# Designing a nanobody against a Nevskia glutaredoxin family protein

Target, a glutaredoxin family protein from Nevskia sp.: MADTSALTLLSREGCGLCEEFHEAFAAACPDLLPRLTVADVDSRAGWAGRWGKVIPVLIDDHGTLLCETFFDEHRLRAALADGAGR

Starting nanobody, numbered sequentially rather than by an antibody scheme: QVQLQESGGGLVQAGGSLRLSCAASGSRFGHRYMGWYRQAPGKQREFVAISNKNRTPYAGSVKGRFTISRDNAKNTVYLQMNSLEPEDTAVYYCNVYEKFLAYWGQGTQVTVSA

A model of the two together, with the target as the first chain:
Amino acid sequence: MADTSALTLLSREGCGLCEEFHEAFAAACPDLLPRLTVADVDSRAGWAGRWGKVIPVLIDDHGTLLCETFFDEHRLRAALADGAGR
Amino acid sequence: QVQLQESGGGLVQAGGSLRLSCAASGSRFGHRYMGWYRQAPGKQREFVAISNKNRTPYAGSVKGRFTISRDNAKNTVYLQMNSLEPEDTAVYYCNVYEKFLAYWGQGTQVTVSA
Repeated sequence: MADTSALTLLSREGCGLCEEFHEAFAAACPDLLPRLTVADVDSRAGWAGRWGKVIPVLIDDHGTLLCETFFDEHRLRAALADGAGR
Repeated sequence: QVQLQESGGGLVQAGGSLRLSCAASGSRFGHRYMGWYRQAPGKQREFVAISNKNRTPYAGSVKGRFTISRDNAKNTVYLQMNSLEPEDTAVYYCNVYEKFLAYWGQGTQVTVSA
């Protein structure tokens, strides 16, 4: 089954803010957790160049920024509700 | 790499109880959260319960009937399911987070007959 709503948390080993973001996501949005993939921001040059100094960053499968730095449930859910360009 | 083994599923009549277990192996570190999800035929996987650092959220449909618990020394999460209903029939998956990765088990079937 195709995943039409994948969410990607861009992260890096040793990033304490990234771990805190993930924990907050899991506590507030357990319904969305199956859609979440955690990826190394440095695994793609496009991600590293654009996002590598500003992680954690949560993006959709179009590369759209959904939430950054500190997890914000309201911002995330609003962004998903507005996602006509999903 | 973390490996997850669910157990405790089976066939039970409505009103009955089951206790699911999920043991995590392949890591010496405790997990920041462990949880349960389920997937009924033809439906998307849905949240059941998570044991997190300071919170233990439950899906509304199971609140009061299901209880999640952990034994950190055994790296194991449990789901006590009471007052089971046919609508609880699903494959139940455990989920853990360790370092940067979320891990999922292969699932255990729970079937509740009317």

None of these binders has been made or tested; all structures and binding effects are computed predictions.

## Asn52Val/Lys99Arg/Ala102Phe

Problem: Assume Asn52Val/Lys99Arg/Ala102Phe is introduced. Is binding predicted to drop?

Solution: No, it is predicted to rise sharply, and this mutant becomes the parent sequence, on which further mutations are made. In CDR3, Ala102 has no lasting contact, whereas Phe102 lies against target His22, Leu33, Leu36 and Val38, a largely hydrophobic patch suited to a ring. Arg99 shifts the lysine's salt bridge from target Glu13 to Glu19. In CDR2, Val52 trades a hydrogen bond to the target's Glu23 backbone for contact with Ala27. Filling the patch plausibly helps, but no mutation is isolated.

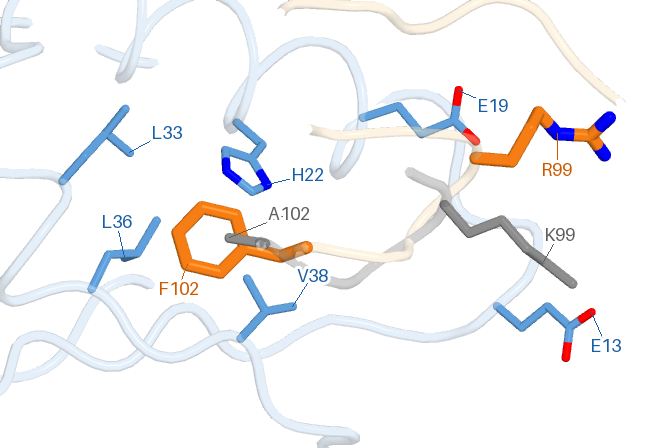
Ala102Phe and Lys99Arg (old side chains gray, new orange) with target Glu13, Glu19, His22, Leu33, Leu36 and Val38 (blue). Only one of the repeated predictions is pictured each time, with dashes for its possible hydrogen bonds; a bond that most other predictions lack is treated as absent in the text.

## Arg32Thr/Arg55Gly/Arg99Gln

Problem: Does Arg32Thr/Arg55Gly/Arg99Gln make the nanobody a weaker binder?

Solution: Yes, it is predicted to be weaker. Arg32 in CDR1 forms salt bridges with target Glu19, Glu20 and Glu23, while threonine only grazes Glu23. Gln99 loses the bridge to Glu19, and Gly55 in CDR2 gives up a marginal contact with target Ala27. Removing positive charge opposite an acidic helix is the likely cost.

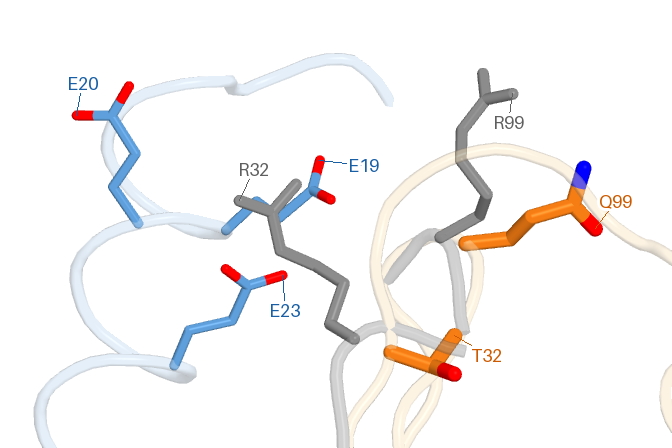
Arg32Thr and Arg99Gln with target Glu19, Glu20 and Glu23.

## Pro57Lys

Problem: What is the binding outcome of Pro57Lys?

Solution: A predicted reduction. Unlike the proline, Lys57 in CDR2 reaches the target, hydrogen-bonding to the Ala27 backbone. However, binder Arg32 loses its bridge to target Glu20, and binder Tyr33 its hydrogen bond to target His22. Removing a rigid proline may shift the binder's fit.

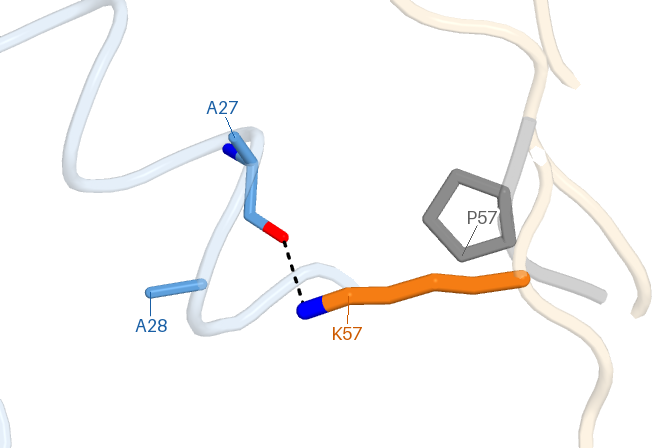
Pro57Lys with target Ala27 and Ala28.

## Phe100Ile/Leu101Trp

Problem: Say whether Phe100Ile/Leu101Trp raises binding.

Solution: It doesn't; predicted binding is flat, and the parent sequence stays. In CDR3, Phe100 covers target Glu13, Gly14, Cys15 and Glu19, while the smaller isoleucine meets Arg12 and Glu13. Trp101 reaches target Val38, which leucine does not, but binder Phe102 leaves target Leu33. Gains and losses may cancel.

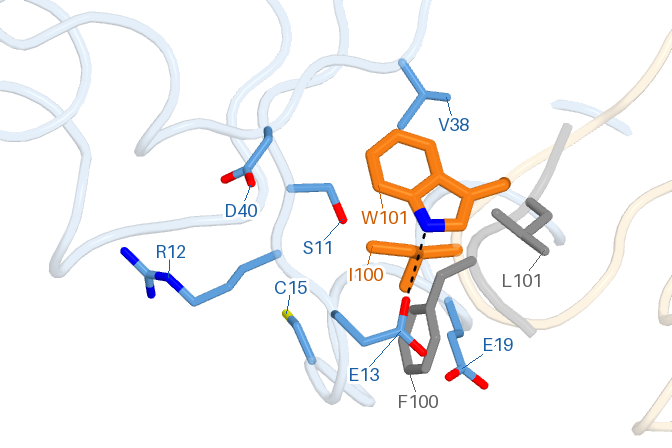
Phe100Ile and Leu101Trp with target Arg12, Glu13, Cys15, Glu19 and Val38.

## Tyr97Phe/Arg99Leu/Phe102Tyr

Problem: Does Tyr97Phe/Arg99Leu/Phe102Tyr make the association less stable?

Solution: Yes, it is predicted to be less stable. Leu99 cannot form a salt bridge with target Glu19. Tyr102 hydrogen-bonds to target His22 but leaves Leu36 and Val38, perhaps because a hydroxyl suits that patch poorly. Phe97 in CDR3 keeps target His22 and exchanges Glu19 for Val38.

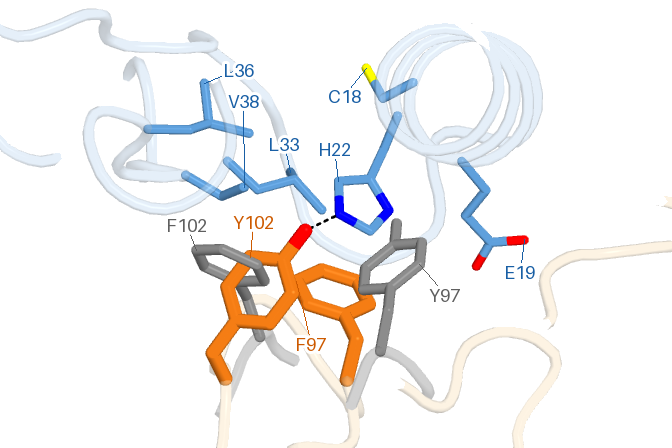
Phe102Tyr and Tyr97Phe with target Glu19, His22, Leu33, Leu36 and Val38.

## Tyr33Ala/Phe100Ala

Problem: Assume Tyr33Ala/Phe100Ala is introduced. Is binding predicted to drop?

Solution: Yes, it is predicted to drop steeply. Tyr33 in CDR1 hydrogen-bonds to target His22 and rests against Ala26 and Leu33; alanine merely brushes His22. Ala100 likewise only skims target Ser11, Arg12 and Val38. Methyl groups probably leave too much of the rings' space empty.

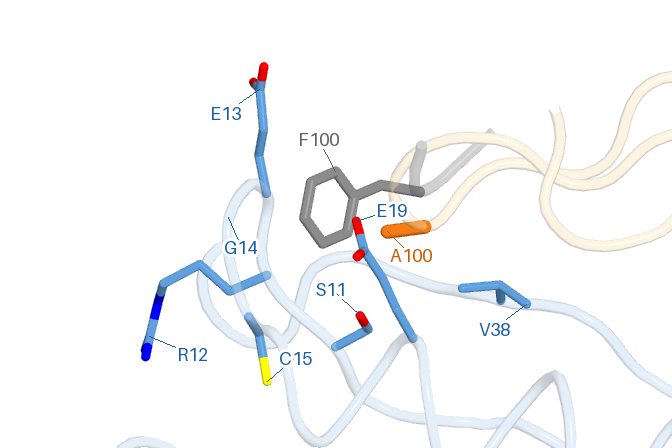
Phe100Ala with target Ser11, Arg12, Glu13, Gly14, Cys15, Glu19 and Val38.

## Val52His

Problem: Is the Val52His mutant a weaker binder?

Solution: Yes, it is predicted to be much weaker, with no reliable model of the complex. Val52 sits against target Ala27, where a larger, polar ring may not fit, although no contacts are available to confirm this.

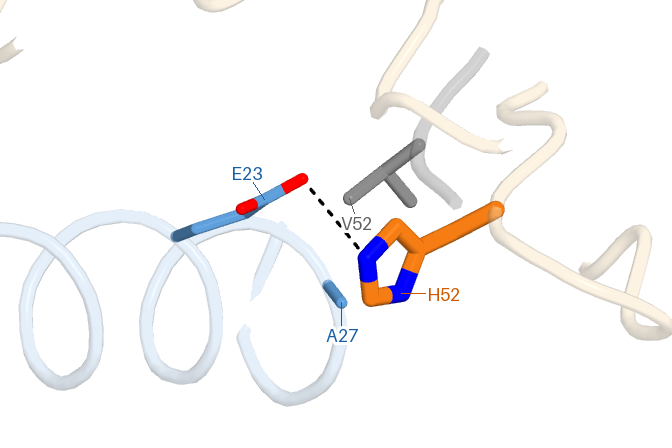
Val52His with target Glu23 and Ala27.

## Tyr33Arg/Arg99Phe/Phe102Arg

Problem: What is the binding outcome of Tyr33Arg/Arg99Phe/Phe102Arg?

Solution: A large predicted reduction, with the binder's placement uncertain. The mutations put charges where rings cover target Leu33 and its neighbors, and remove the charge facing target Glu19. Positive charge probably helps only where it meets the acidic residues.

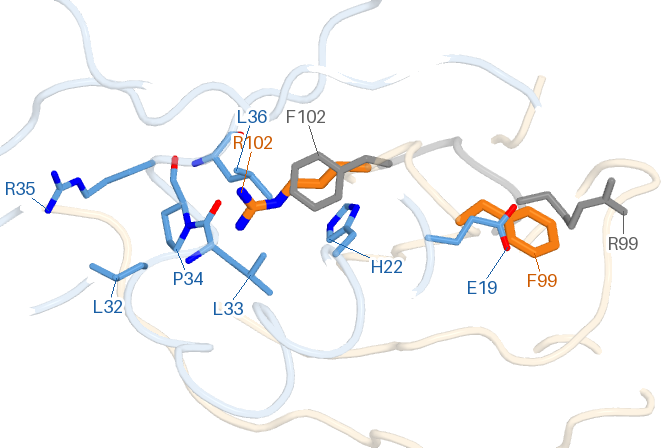
Phe102Arg and Arg99Phe, overlaid on the parent sequence's pose, with target Glu19, His22, Leu33 and Leu36.

## Tyr97Leu/Phe100Gly

Problem: Say whether Tyr97Leu/Phe100Gly raises binding.

Solution: It doesn't; it lowers predicted binding greatly. Leu97 keeps the tyrosine's contacts with target Glu19 and His22. Gly100 makes backbone hydrogen bonds to target Ser11 and Glu19 but has no side chain to replace the ring. That loss, perhaps with a floppier loop, is the likelier cause.

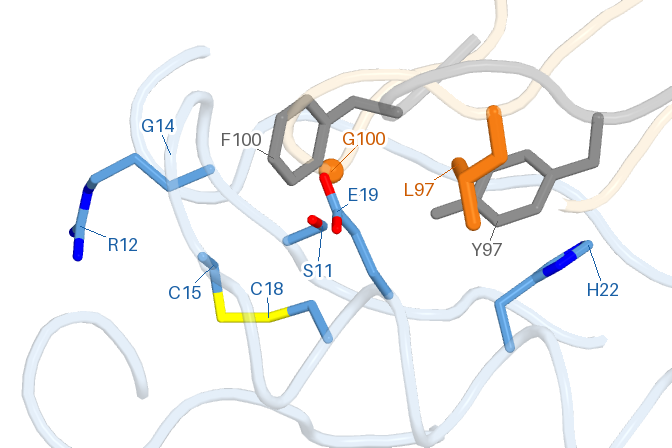
Phe100Gly and Tyr97Leu with target Ser11, Gly14, Cys15, Glu19 and His22.

## Tyr97Leu/Leu101Trp

Problem: Does Tyr97Leu/Leu101Trp make the association less stable?

Solution: No, it is predicted to be more stable, and this mutant becomes the parent sequence. Where Leu101 makes no lasting contact, tryptophan spreads across target Ser11, Arg12, Val38, Ala39 and Asp40 and hydrogen-bonds to Glu13. Leu97 keeps target His22 and exchanges Glu19 for Glu23. Binder Phe100 gains backbone hydrogen bonds to target Ser11 and His22, although binder Tyr33 loses His22. Both mutations appear earlier without a gain, so their partners evidently matter.

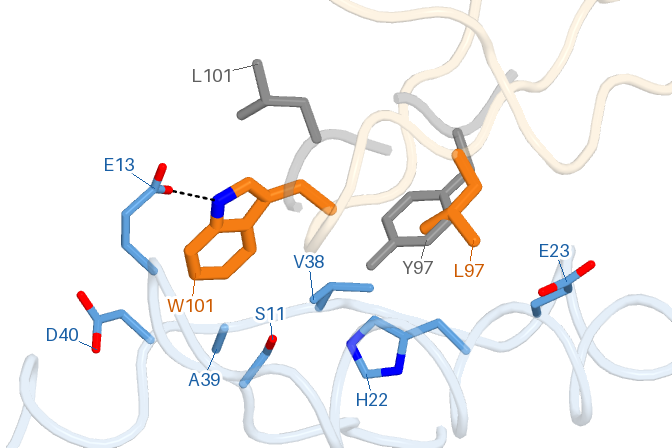
Leu101Trp and Tyr97Leu with target Ser11, Glu13, His22, Glu23, Val38, Ala39 and Asp40.

## Val52Phe/Leu97His/Arg99Asn

Problem: Assume Val52Phe/Leu97His/Arg99Asn is introduced. Is binding predicted to drop?

Solution: Yes, a severe drop is predicted, and no dependable binding geometry emerges. Phe52 may crowd target Ala27, His97 brings a polar ring to target His22 and Glu23, and Asn99 lacks the charge to pair with target Glu19. Any of these could contribute.

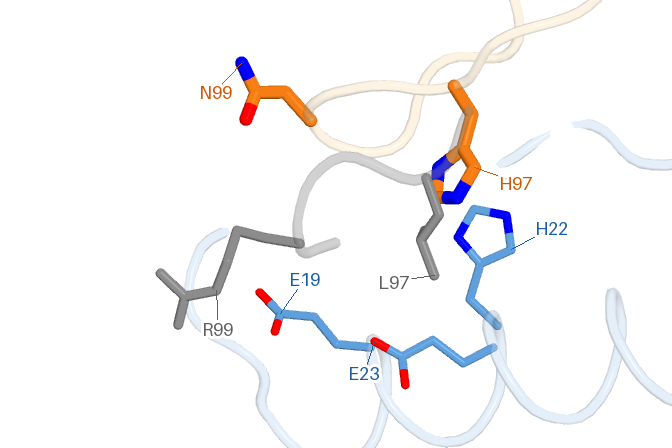
Leu97His and Arg99Asn with target Glu19, His22 and Glu23.

## Tyr33Trp/Phe100Tyr/Trp101Tyr

Problem: Does Tyr33Trp/Phe100Tyr/Trp101Tyr weaken the binder?

Solution: Yes, it is predicted to be far weaker, and its position on the target is unresolved. Trp33 adds bulk beside target Ala26 and Leu33, Tyr100 adds a hydroxyl, and Tyr101 offers less surface to the target's strands. Aromatic residues are apparently not all interchangeable here.

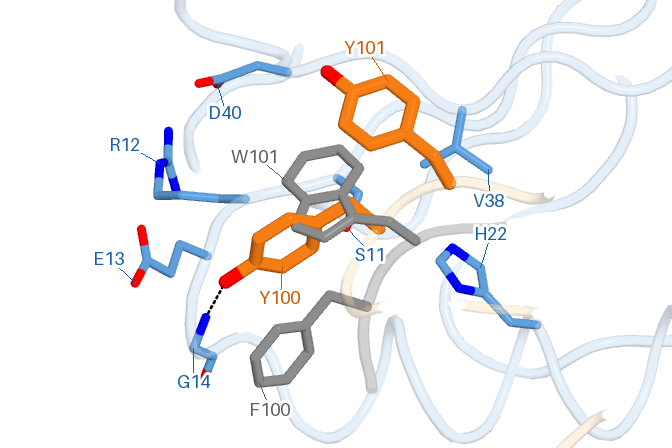
Phe100Tyr and Trp101Tyr with target Ser11, Arg12, Glu13, Gly14, His22, Val38 and Asp40.

## Arg99Tyr/Phe102Leu

Problem: What is the binding outcome of Arg99Tyr/Phe102Leu?

Solution: A large predicted reduction. Tyr99 touches target Glu13 and hydrogen-bonds to the Gly14 backbone, but the Glu19 salt bridge is gone. Leu102 retains target Leu33 while losing His22, Ala26, Leu36 and Val38, suggesting that this patch needs breadth as well as hydrophobicity.

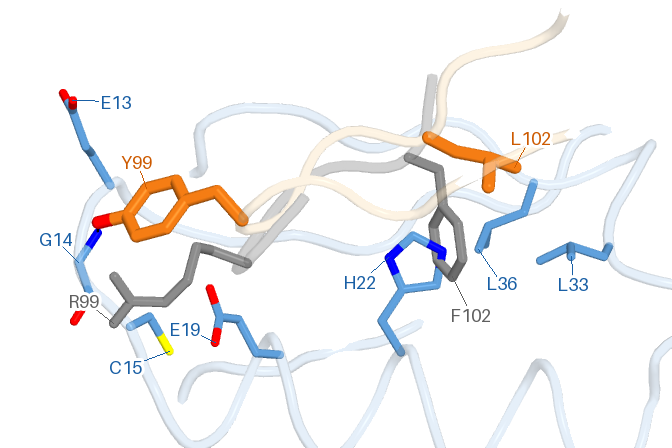
Phe102Leu and Arg99Tyr with target Glu13, Gly14, Glu19, His22, Leu33 and Leu36.

## Phe100Tyr

Problem: Say whether Phe100Tyr raises binding.

Solution: It doesn't; predicted binding is level, and the parent sequence stays. Tyrosine keeps the same contacts with target Glu13, Gly14, Cys15 and Glu19 and the same backbone hydrogen bonds. This tolerance points to Tyr33Trp or Trp101Tyr as the trouble in the earlier triple mutant.

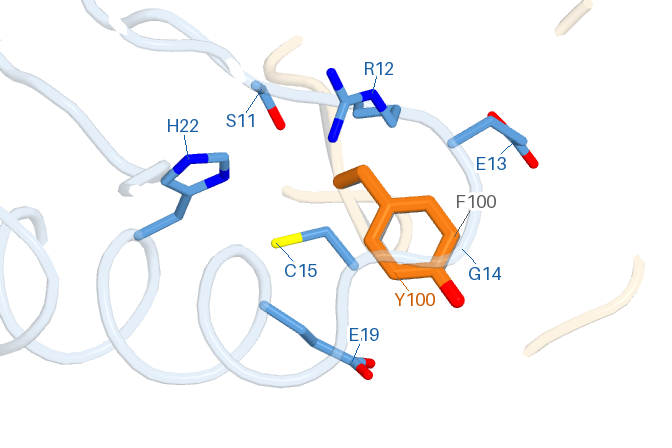
Phe100Tyr with target Ser11, Glu13, Gly14, Cys15, Glu19 and His22.

## Phe100Ser/Trp101Arg

Problem: Does Phe100Ser/Trp101Arg make the association less stable?

Solution: Yes, it is predicted to be far less stable, with no trustworthy bound arrangement. Polar residues replace the rings that cover target Glu13 to Cys15 and the area around Val38, probably sacrificing much buried surface.

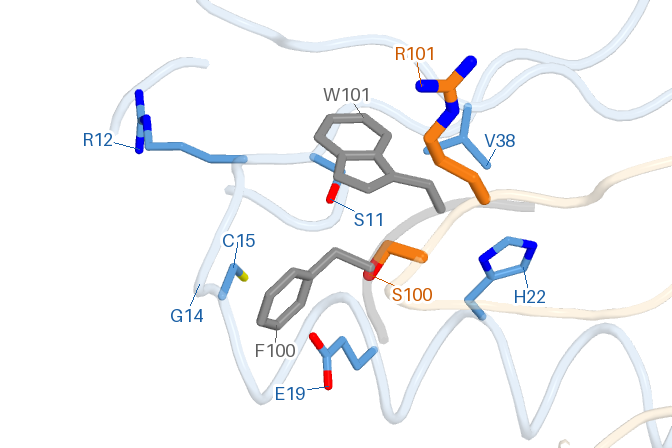
Phe100Ser and Trp101Arg with target Ser11, Arg12, Gly14, Cys15, Glu19 and Val38.

## Arg32Lys/Phe100Gln/Phe102Tyr

Problem: Assume Arg32Lys/Phe100Gln/Phe102Tyr is introduced. Is binding predicted to drop?

Solution: Yes, it is predicted to fall sharply. Lys32 keeps the charge and touches target Glu23, yet loses the arginine's salt bridges. Gln100 hydrogen-bonds to target Glu13 and the Arg12 backbone. Tyr102 bonds to the target's His22 backbone but leaves Ala26 and Val38. The new hydrogen bonds apparently cannot repay the lost ion pairs and hydrophobic contact.

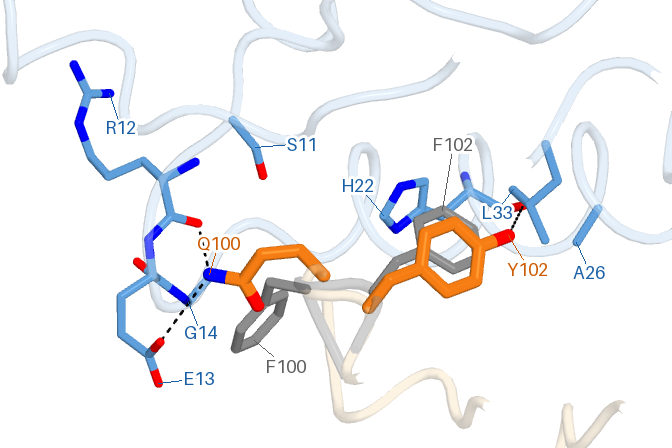
Phe100Gln and Phe102Tyr with target Arg12, Glu13, His22, Ala26 and Leu33.

## Phe100Ile

Problem: Is the Phe100Ile mutant a weaker binder?

Solution: Not weaker; it is predicted to be stronger, and becomes the parent sequence. Isoleucine keeps target Glu13 and the backbone hydrogen bond to His22, while exchanging Gly14, Cys15 and Glu19 for close contact with Arg12, Cys18 and His22. Binder Arg99 gains a bridge to target Glu13, though binder Trp101 loses Ser11 and Arg12. The branched side chain may fit more snugly. This mutant differs from the level Phe100Ile/Leu101Trp mutant only by Tyr97Leu, so leucine appears to help in this setting.

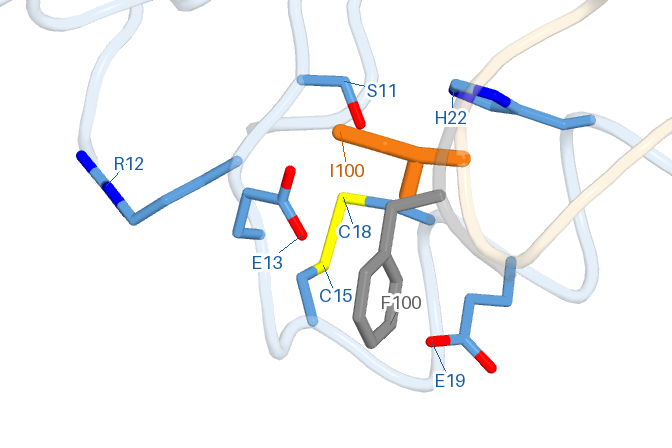
Phe100Ile with target Arg12, Glu13, Cys15, Cys18, Glu19 and His22.

## What this target wants from a binder

The best design carries Asn52Val/Tyr97Leu/Lys99Arg/Phe100Ile/Leu101Trp/Ala102Phe. Its interface is confidently modelled, and it is predicted to bind far better than the start.

Final sequence: QVQLQESGGGLVQAGGSLRLSCAASGSRFGHRYMGWYRQAPGKQREFVAISVKNRTPYAGSVKGRFTISRDNAKNTVYLQMNSLEPEDTAVYYCNVLERIWFYWGQGTQVTVSA

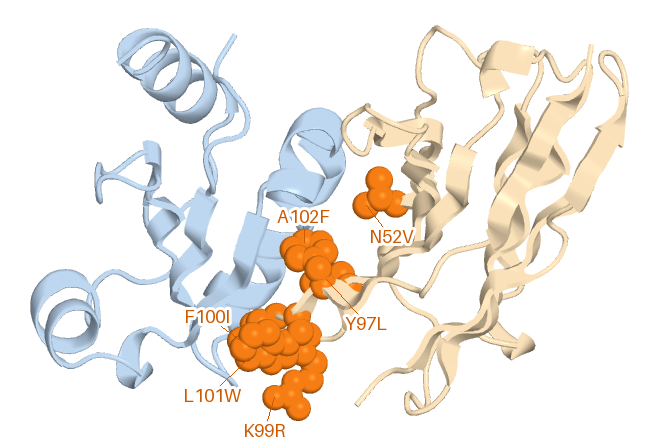
The final complex, with the target pale blue, the binder pale orange and side chains that differ from the start as orange spheres.

The predictions favor a hydrophobic CDR3. Binder Phe102 spans target His22, Ala26, Leu33, Leu36 and Val38, and Trp101 reaches target Val38 and Glu13. Position 100 suits a substantial hydrophobic side chain, with isoleucine preferred when Leu97 sits against target His22 and Glu23.

Around this core, they favor arginines at binder positions 32 and 99, finally paired with target Glu23 and Glu13, a compact Val52 against target Ala27, and Tyr33 against target Ala26 and Leu33. Framework residues Tyr37, Arg45 and Phe47, never mutated, cover target Pro30 and Pro34.

The predictions disfavor histidine at binder position 52 and lysine in place of Pro57. With less certainty, because the mutations come in groups, they also disfavor removing those arginines, replacing Tyr33 or Phe102, putting very small residues at 100, and trading hydrophobic contact for charges or extra hydrogen bonds.